The starting design is a nanobody modelled against an archaeal sugar-phosphate isomerase of the RpiB/LacA/LacB family. None of the binders described here has been made or assayed, so all structures and effects on binding are computed.

Target sequence: MKKTIYLGFDHGAFQVRGFVRRYLGEKQVAYKDFSKEKLDPSDDYPDAVVPAAKAAAKDGSFAIVGCSSGTGSSIAANKVKGIRAAPLHDETLVYLARLHNDLNCLALRGMIFSSDIQMQTAGSYINLLSIKHTSVTEQEVRKLVKVFLETEFEGGRHQKRIEKIE

Starting nanobody: QVQLVESGGGLVQPGGSLRLSCVASGFTVSGRAMNWFRQAPGKEREFVAGVISRGGRTYYADSVKGRFTVSRDDAKNTVYLQMNSLKPEDTGVYYCKRNQGFFTDALWGQGTQVTVSS

Predicted complex (target, then binder):
Amino acid sequence: MKKTIYLGFDHGAFQVRGFVRRYLGEKQVAYKDFSKEKLDPSDDYPDAVVPAAKAAAKDGSFAIVGCSSGTGSSIAANKVKGIRAAPLHDETLVYLARLHNDLNCLALRGMIFSSDIQMQTAGSYINLLSIKHTSVTEQEVRKLVKVFLETEFEGGRHQKRIEKIE
Amino acid sequence: QVQLVESGGGLVQPGGSLRLSCVASGFTVSGRAMNWFRQAPGKEREFVAGVISRGGRTYYADSVKGRFTVSRDDAKNTVYLQMNSLKPEDTGVYYCKRNQGFFTDALWGQGTQVTVSS
Repeated sequence: MKKTIYLGFDHGAFQVRGFVRRYLGEKQVAYKDFSKEKLDPSDDYPDAVVPAAKAAAKDGSFAIVGCSSGTGSSIAANKVKGIRAAPLHDETLVYLARLHNDLNCLALRGMIFSSDIQMQTAGSYINLLSIKHTSVTEQEVRKLVKVFLETEFEGGRHQKRIEKIE
Repeated sequence: QVQLVESGGGLVQPGGSLRLSCVASGFTVSGRAMNWFRQAPGKEREFVAGVISRGGRTYYADSVKGRFTVSRDDAKNTVYLQMNSLKPEDTGVYYCKRNQGFFTDALWGQGTQVTVSS
């Protein structure tokens, strides 16, 4: 059995694209990458994500996609029939998504966001003062991809739920 | 090479019992999630019972809970479905399935007929 995994990343996840490609290369997993060859700060994530998701759906295989937060990539991928995508940043959630939801598209974040929130005395409960971001480590990306590729769907009561989505 | 073969189906009266076997060839069932499905005439396949990967925890459709028991015998590379208190609604073709992952394609058996009628 030999499957190709499909990749689609924008500039916000360009470094993560590199980590994924390195991991797949080391594991001798074939892949096709729809991302721009060079970093392009003006690229649009759907232009890479949607073709990757379509190829995965057609091939009955998996996709790994990404953008800054992973949210947009997941939304775009989910518009493709047969794709079940989620923006996941936690190894346990990737495991559960594979086990219970037959996830076939992992949307990775290129950046870890955090925020400072202040309460306003004038009654506004939440005021977002700043958004900060840091890089995602290669070790973290490799753990998520490993779990994504190695976890089989459990089936069980989850099979019927998956069928309702399609 | 790689296949699942079900057996043990047959004709049985309501209230009766049957034990289905699913023998795997070309791969091992140990450590794998294995599921049973059934398909009644004119209906879509539906989940019946399953055993998850390591640990052996089992899951059942509501319609068979308490009546059916799934098990895995690693030494015989076989998955069983013990069906007790059978009802006419249990009639159908029963399939064993190995679920998909990136390195592993989903695999279905050919099925075994179970008919529950007076």

Residues are numbered sequentially along each chain, without an antibody numbering scheme. The nanobody lies across a target loop running from Thr151 to Arg157. In CDR1, Arg32 forms a salt bridge with target Glu152, and Asn35 hydrogen-bonds to the loop's backbone. Ile52 and Tyr59 of CDR2 rest on target Glu154, while framework residues Phe37 and Phe47 cover the stretch from target Gly156 to Gln159.

In CDR3, Gln100 hydrogen-bonds to target Arg98, Asp102 and Phe153. The binder's Phe102 and Phe103 meet a hydrophobic patch around target Val29 and Leu149, and its Asp105 pairs with target Lys3.

Each step modifies the parent, the best design up to that point. Substitutions are always in the binder.

## Step 1: Position 57

With tyrosine in place of Arg57, predicted binding is essentially unchanged. This CDR2 arginine has no consistent contact with the target, so there may be little to lose. The variant cannot be placed reliably enough to say what the tyrosine touches, and the parent is kept.

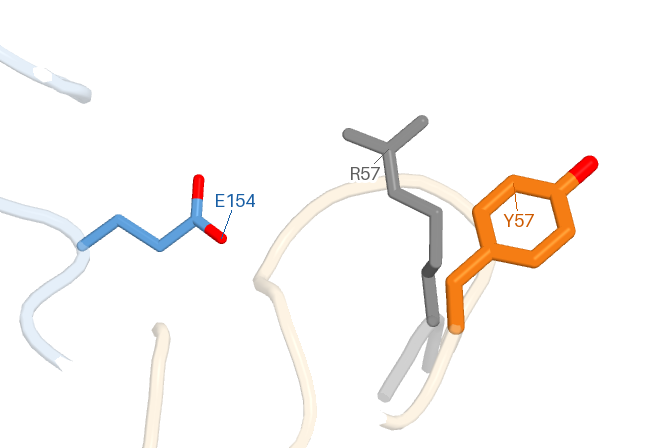
Tyrosine in place of Arg57 near target Glu154, with the old side chain gray, the new one orange and target residues blue. These views use one predicted model apiece and draw its polar contacts as dashes; a bond that most other predictions lack is treated as absent in the text.

## Step 2: Positions 59 and 99

Histidine in place of both Tyr59 and Asn99 gives a poorer predicted binder. In the parent, Tyr59 lies against target Glu154 and Arg157, while Asn99 hydrogen-bonds to the backbone of target Phe153 and Glu154. Either histidine could disturb this hold on the loop, but the variant's position is too uncertain to tell. Neither is kept.

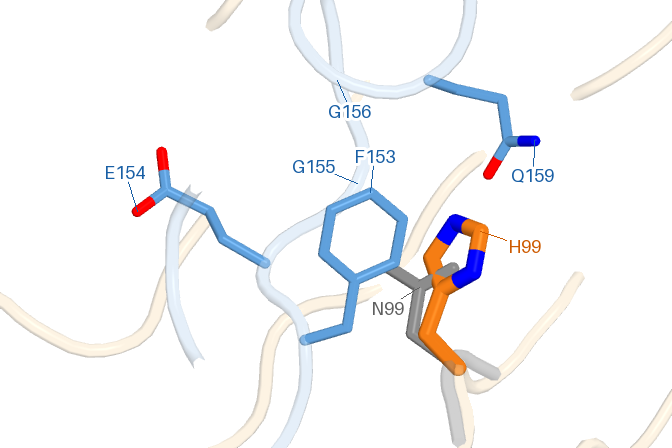
Histidine in place of Asn99, with target Phe153 to Gly156 and Gln159.

## Step 3: Positions 52 and 103

Leucine in place of Ile52, together with threonine in place of Phe103, ranks worse. Ile52 touches target Glu154, and Phe103 covers target Val29 and Leu149. A small, polar threonine would probably cover those hydrophobic residues less well, although no dependable model emerges and the leucine may share the blame. The parent stands.

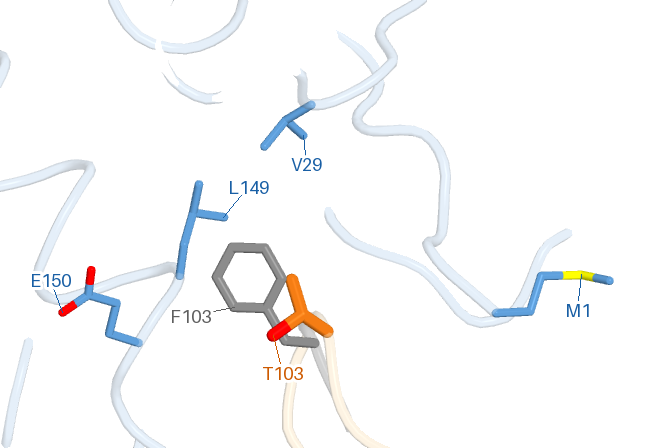
Threonine in place of Phe103, with target Val29, Leu149 and Glu150.

## Step 4: Position 102

Predicted binding is weaker with leucine in place of Phe102, and the substitution is dropped. The phenylalanine sits among target Lys3, Ile5, Val29, Phe62 and Leu149. Leucine is also hydrophobic, but it is smaller and lacks a flat ring, so it may fill this space incompletely. Its own contacts are unresolved.

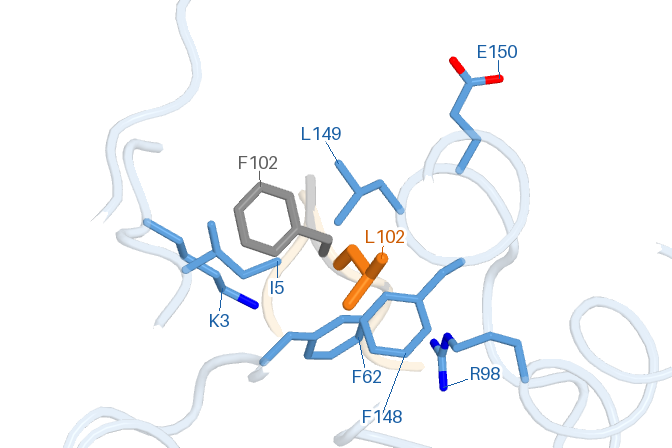
Leucine in place of Phe102, overlaid on the parent's pose, with target Lys3, Ile5, Phe62 and Leu149.

## Step 5: Position 33

The modelled interface improves with histidine in place of Ala33. From this CDR1 position, alanine reaches only target Glu154, whereas histidine also touches target Leu99 and Glu152. Its polar ring plausibly fills spare room while remaining compatible with the acidic neighbours. Elsewhere, the binder's Asn99 gains packing against target Glu154, and its Phe102 against target Thr4. This design becomes the parent.

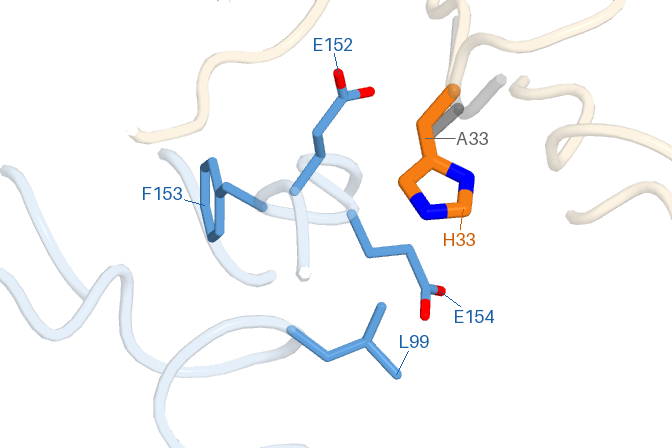
Histidine in place of Ala33, with target Leu99, Glu152, Phe153 and Glu154.

## Step 6: Position 102

Leucine in place of Phe102, now alongside His33, scores far below the parent. The ring being removed contacts target Thr4 as well as its earlier partners, and the variant again has no reliable placement. The CDR1 gain evidently does not compensate for losing the ring, so Phe102 stays.

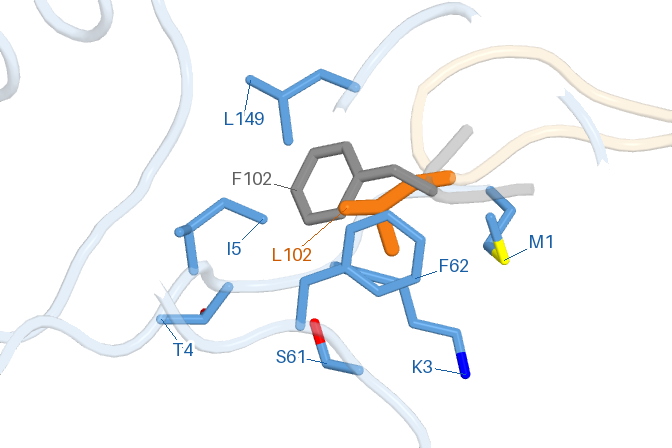
Leucine in place of Phe102, with target Lys3, Thr4, Ile5, Phe62 and Leu149.

## Step 7: Positions 32 and 99

Histidine in place of Arg32 and methionine in place of Asn99 make a better predicted binder. His32 trades the salt bridge with target Glu152 for a hydrogen bond and packing against that residue. Met99 still lies on target Phe153 and Glu154, but gives up asparagine's hydrogen bond to the Glu154 backbone.

The surroundings adjust too. The backbone of His33 now bonds to target Glu152, Arg57 forms a salt bridge with target Glu154, and Tyr59 reaches target Gly156. Asn35 loses its packing on target Gly155, and Lys97 its hydrogen bond to target Gln159. A better overall fit to the loop may outweigh these losses, though neither substitution can be credited alone. Both are carried forward.

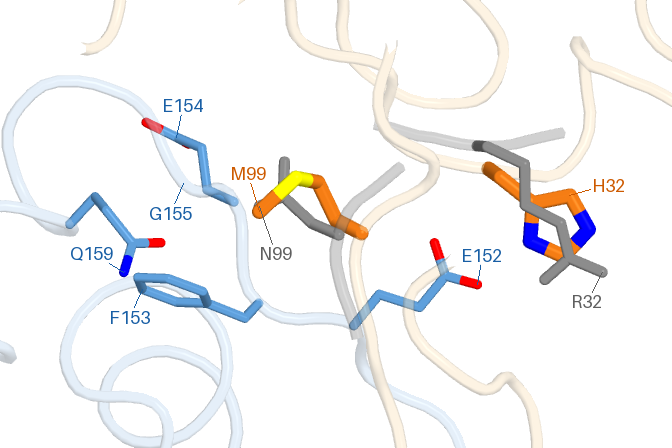
Methionine in place of Asn99 and histidine in place of Arg32, with target Glu152, Phe153 and Glu154.

## Step 8: Positions 33 and 104

With glycine in place of His33 and glutamate in place of Thr104, the modelled interface deteriorates sharply. Both original residues contact target Glu152. Glycine removes the ring that lies against the loop, while glutamate replaces a hydrogen-bonding hydroxyl with a charge that could repel Glu152. No trustworthy model separates these possibilities, and the pair is discarded.

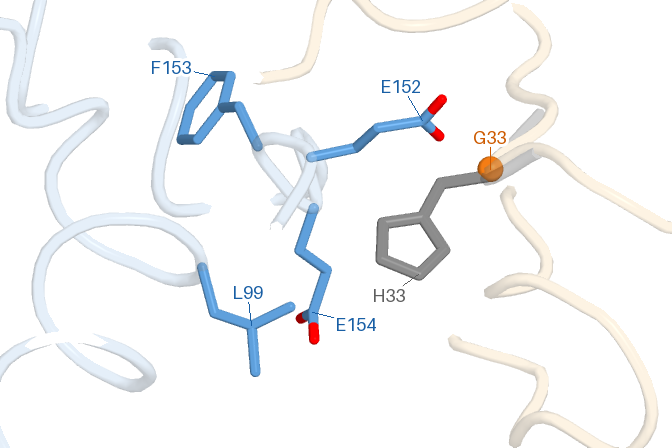
Glycine in place of His33, overlaid on the parent's pose, with target Leu99 and Glu152 to Glu154.

## Step 9: Position 101

Asparagine in place of Gly101 ranks far worse and is not kept. The glycine hydrogen-bonds through its backbone to target Lys3, just ahead of the two CDR3 phenylalanines. A side chain here may crowd the target or restrict the backbone's shape, although the variant's placement is too doubtful to show either.

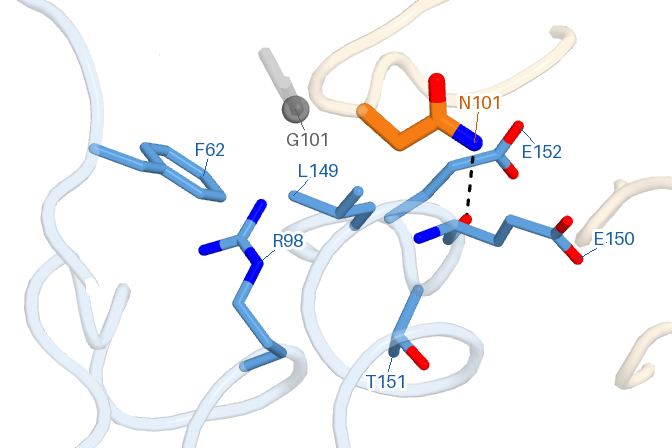
Asparagine in place of Gly101, with target Phe62, Arg98 and Leu149 to Glu152.

## Step 10: Position 102

Isoleucine in place of Phe102 makes predicted binding much weaker. Like leucine, it yields no convincing arrangement on the target. The two aliphatic results suggest that hydrophobicity alone is insufficient, and that the site around target Ile5, Phe62 and Leu149 suits the size and shape of an aromatic ring. Phe102 remains.

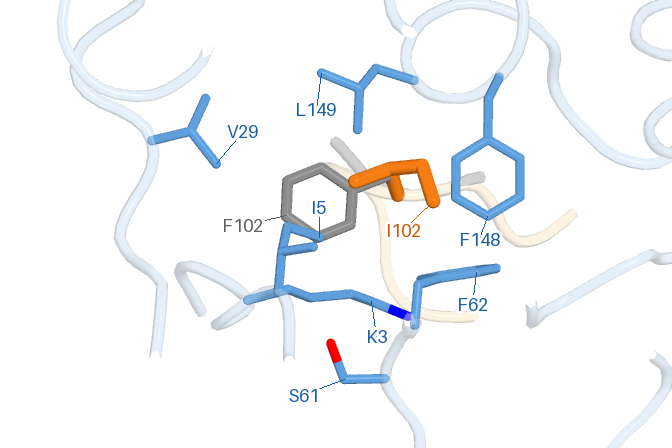
Isoleucine in place of Phe102, with target Ile5, Val29, Phe62 and Leu149.

## Step 11: Position 33

A much poorer predicted binder results from leucine in place of His33. Leucine offers comparable bulk, but it is branched and wholly nonpolar. Its contacts cannot be established, yet the result suggests that histidine's flatness or polarity matters beside target Glu152 and Glu154. His33 is retained.

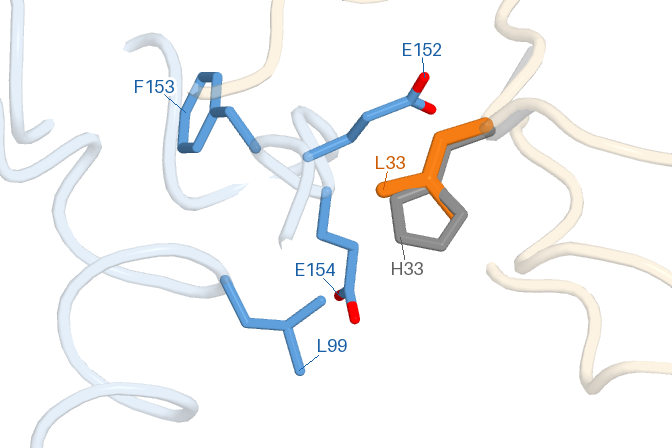
Leucine in place of His33, overlaid on the parent's pose, with target Leu99 and Glu152 to Glu154.

## Step 12: Positions 31 and 52

Serine in place of Gly31, combined with threonine in place of Ile52, scores above the parent. Ser31 only grazes target Glu152, as glycine did. Ile52 has by now no consistent target contact, and Thr52 merely brushes target Glu154. The binder's Thr104 even loses its packing against target Glu152. The contacts do not explain the gain, but both substitutions pass into the new parent.

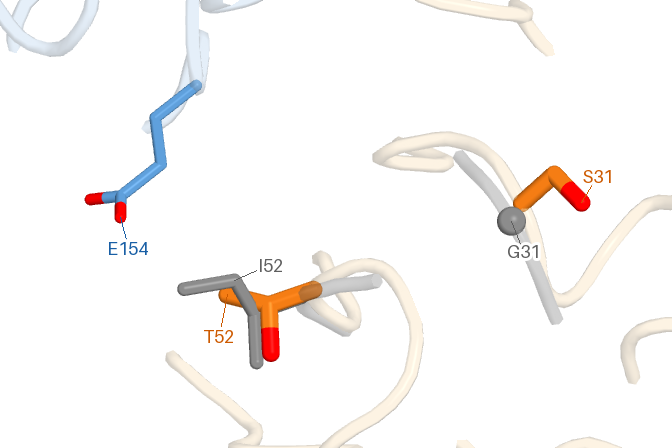
Serine in place of Gly31 and threonine in place of Ile52, with target Glu154.

## Step 13: Position 101

In this parent, asparagine in place of Gly101 gives weaker predicted binding. Here the variant can be placed: Asn101 bonds to the backbone of target Glu150 and lies against Glu150 and Glu152. The binder's Phe102 gains a backbone hydrogen bond with target Leu149, and its Phe103 reaches target Glu150.

However, glycine's bond to target Lys3 disappears, as does the bond from Thr104 to target Glu152. The added side chain seems to shift CDR3 into a less favorable position despite the new contacts. Glycine is kept.

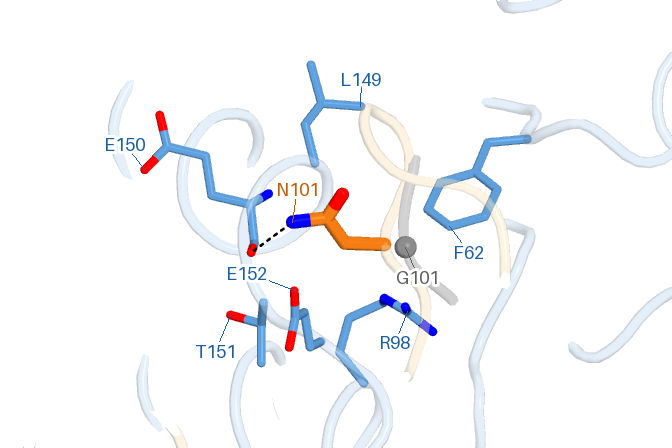
Asparagine in place of Gly101, with target Leu149, Glu150 and Glu152.

## Step 14: Positions 101 and 104

The design ranks far worse with tryptophan in place of both Gly101 and Thr104. These small residues hydrogen-bond to target Lys3 and Glu152, respectively. Two large rings probably crowd this part of CDR3, but there is no reliable model and either could be responsible. The parent is unchanged.

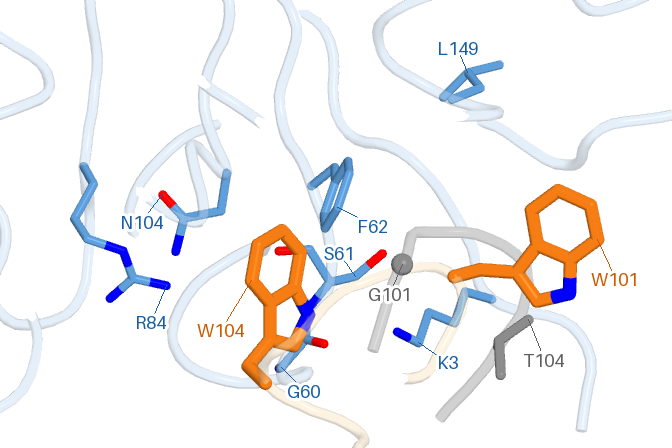
Tryptophans in place of Gly101 and Thr104, overlaid on the parent's pose, with target Lys3, Gly60, Phe62 and Leu149.

## Step 15: Positions 33 and 52

Alanine in place of His33 and proline in place of Thr52 score far below the parent. Ala33 preserves the backbone hydrogen bond to target Glu152 but loses the ring's packing on target Leu99, Glu152 and Glu154. Pro52 has no lasting target contact. The lost packing agrees with step 5, though proline may also distort CDR2. Both are set aside.

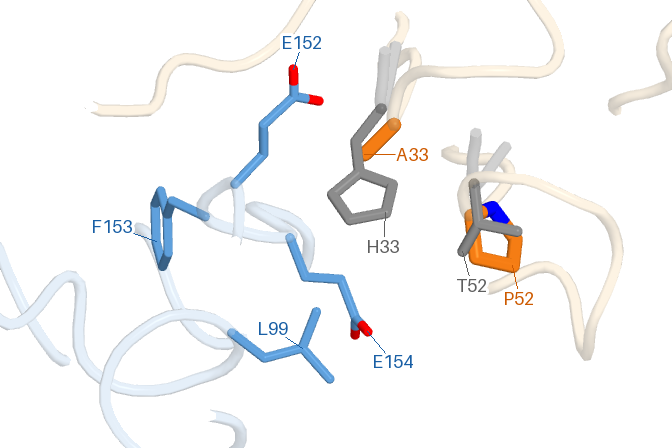
Alanine in place of His33 and proline in place of Thr52, with target Leu99 and Glu152 to Glu154.

## Step 16: Positions 35 and 99

Predicted binding is far weaker with histidine in place of Asn35 and leucine in place of Met99. Asn35 bonds to the backbone of target Glu154 and Gly156, a geometry that a larger ring may not reproduce. Branched leucine may also follow target Phe153 and Glu154 less easily than flexible methionine. With the variant's position uncertain, the causes remain entangled, and neither substitution is adopted.

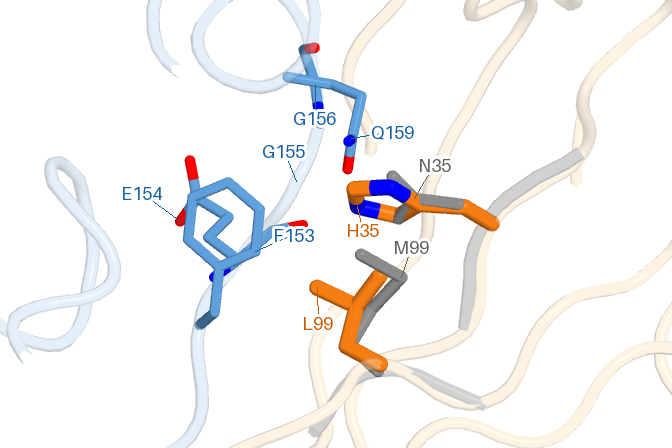
Leucine in place of Met99 and histidine in place of Asn35, overlaid on the parent's pose, with target Phe153 to Gly156.

## Step 17: Position 105

With tryptophan in place of Asp105, the modelled interface improves. The salt bridge with target Lys3 is lost, but tryptophan lies against Lys3 and Gly60 of the target and hydrogen-bonds to the backbone of its Met1. Lysine's long hydrocarbon segment offers a good surface for an indole ring, and covering it may be worth more than a charge pair near solvent. The substitution is kept.

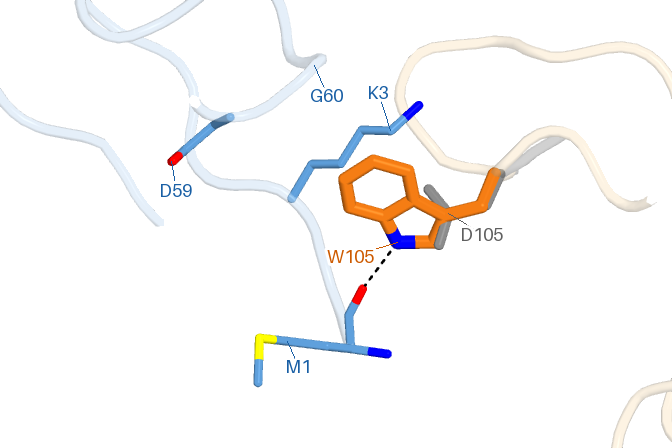
Tryptophan in place of Asp105, with target Met1, Lys3, Asp59 and Gly60.

## What the predictions favor

The design from step 17 is the best overall. It carries Ser31, His32, His33, Thr52, Met99 and Trp105, ranks far better than the start, and has a confidently modelled interface.

Final nanobody: QVQLVESGGGLVQPGGSLRLSCVASGFTVSSHHMNWFRQAPGKEREFVAGVTSRGGRTYYADSVKGRFTVSRDDAKNTVYLQMNSLKPEDTGVYYCKRMQGFFTWALWGQGTQVTVSS

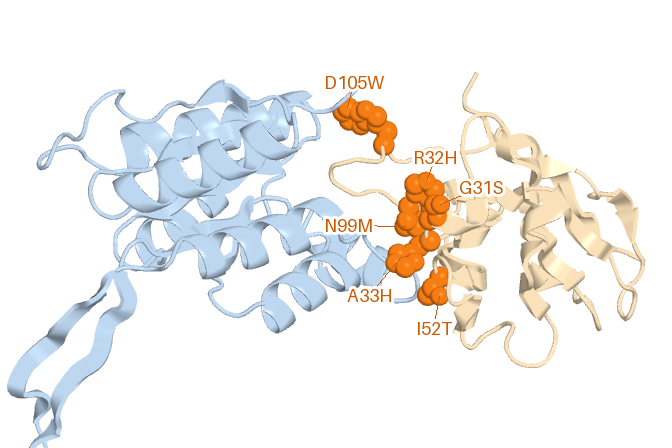
The final complex, with the target pale blue, the binder pale orange and side chains that differ from the start as orange spheres.

Along the target's acidic loop, the predictions favor close packing combined with hydrogen bonding. Histidine at binder position 33 is preferred over both alanine and leucine. His32 and Met99 are supported as a pair, as are Ser31 and Thr52. Asn35 and Gln100 bond to the loop's backbone, while Arg57 and Tyr59 engage target Glu154.

At the hydrophobic patch formed by target Ile5, Val29, Phe62 and Leu149, the models favor an aromatic ring at binder position 102, with Phe103 beside it and glycine before it. Against target Lys3, tryptophan at position 105 is preferred to aspartate.

The clearest things to avoid are leucine or isoleucine at binder position 102, leucine at 33 and asparagine at 101. Bulk or negative charge at 104, histidine at 35 and proline at 52 are also suspect, but each appears only alongside another substitution. Framework Glu44 remains close to the like charge of target Glu163, a possible liability that no step examines.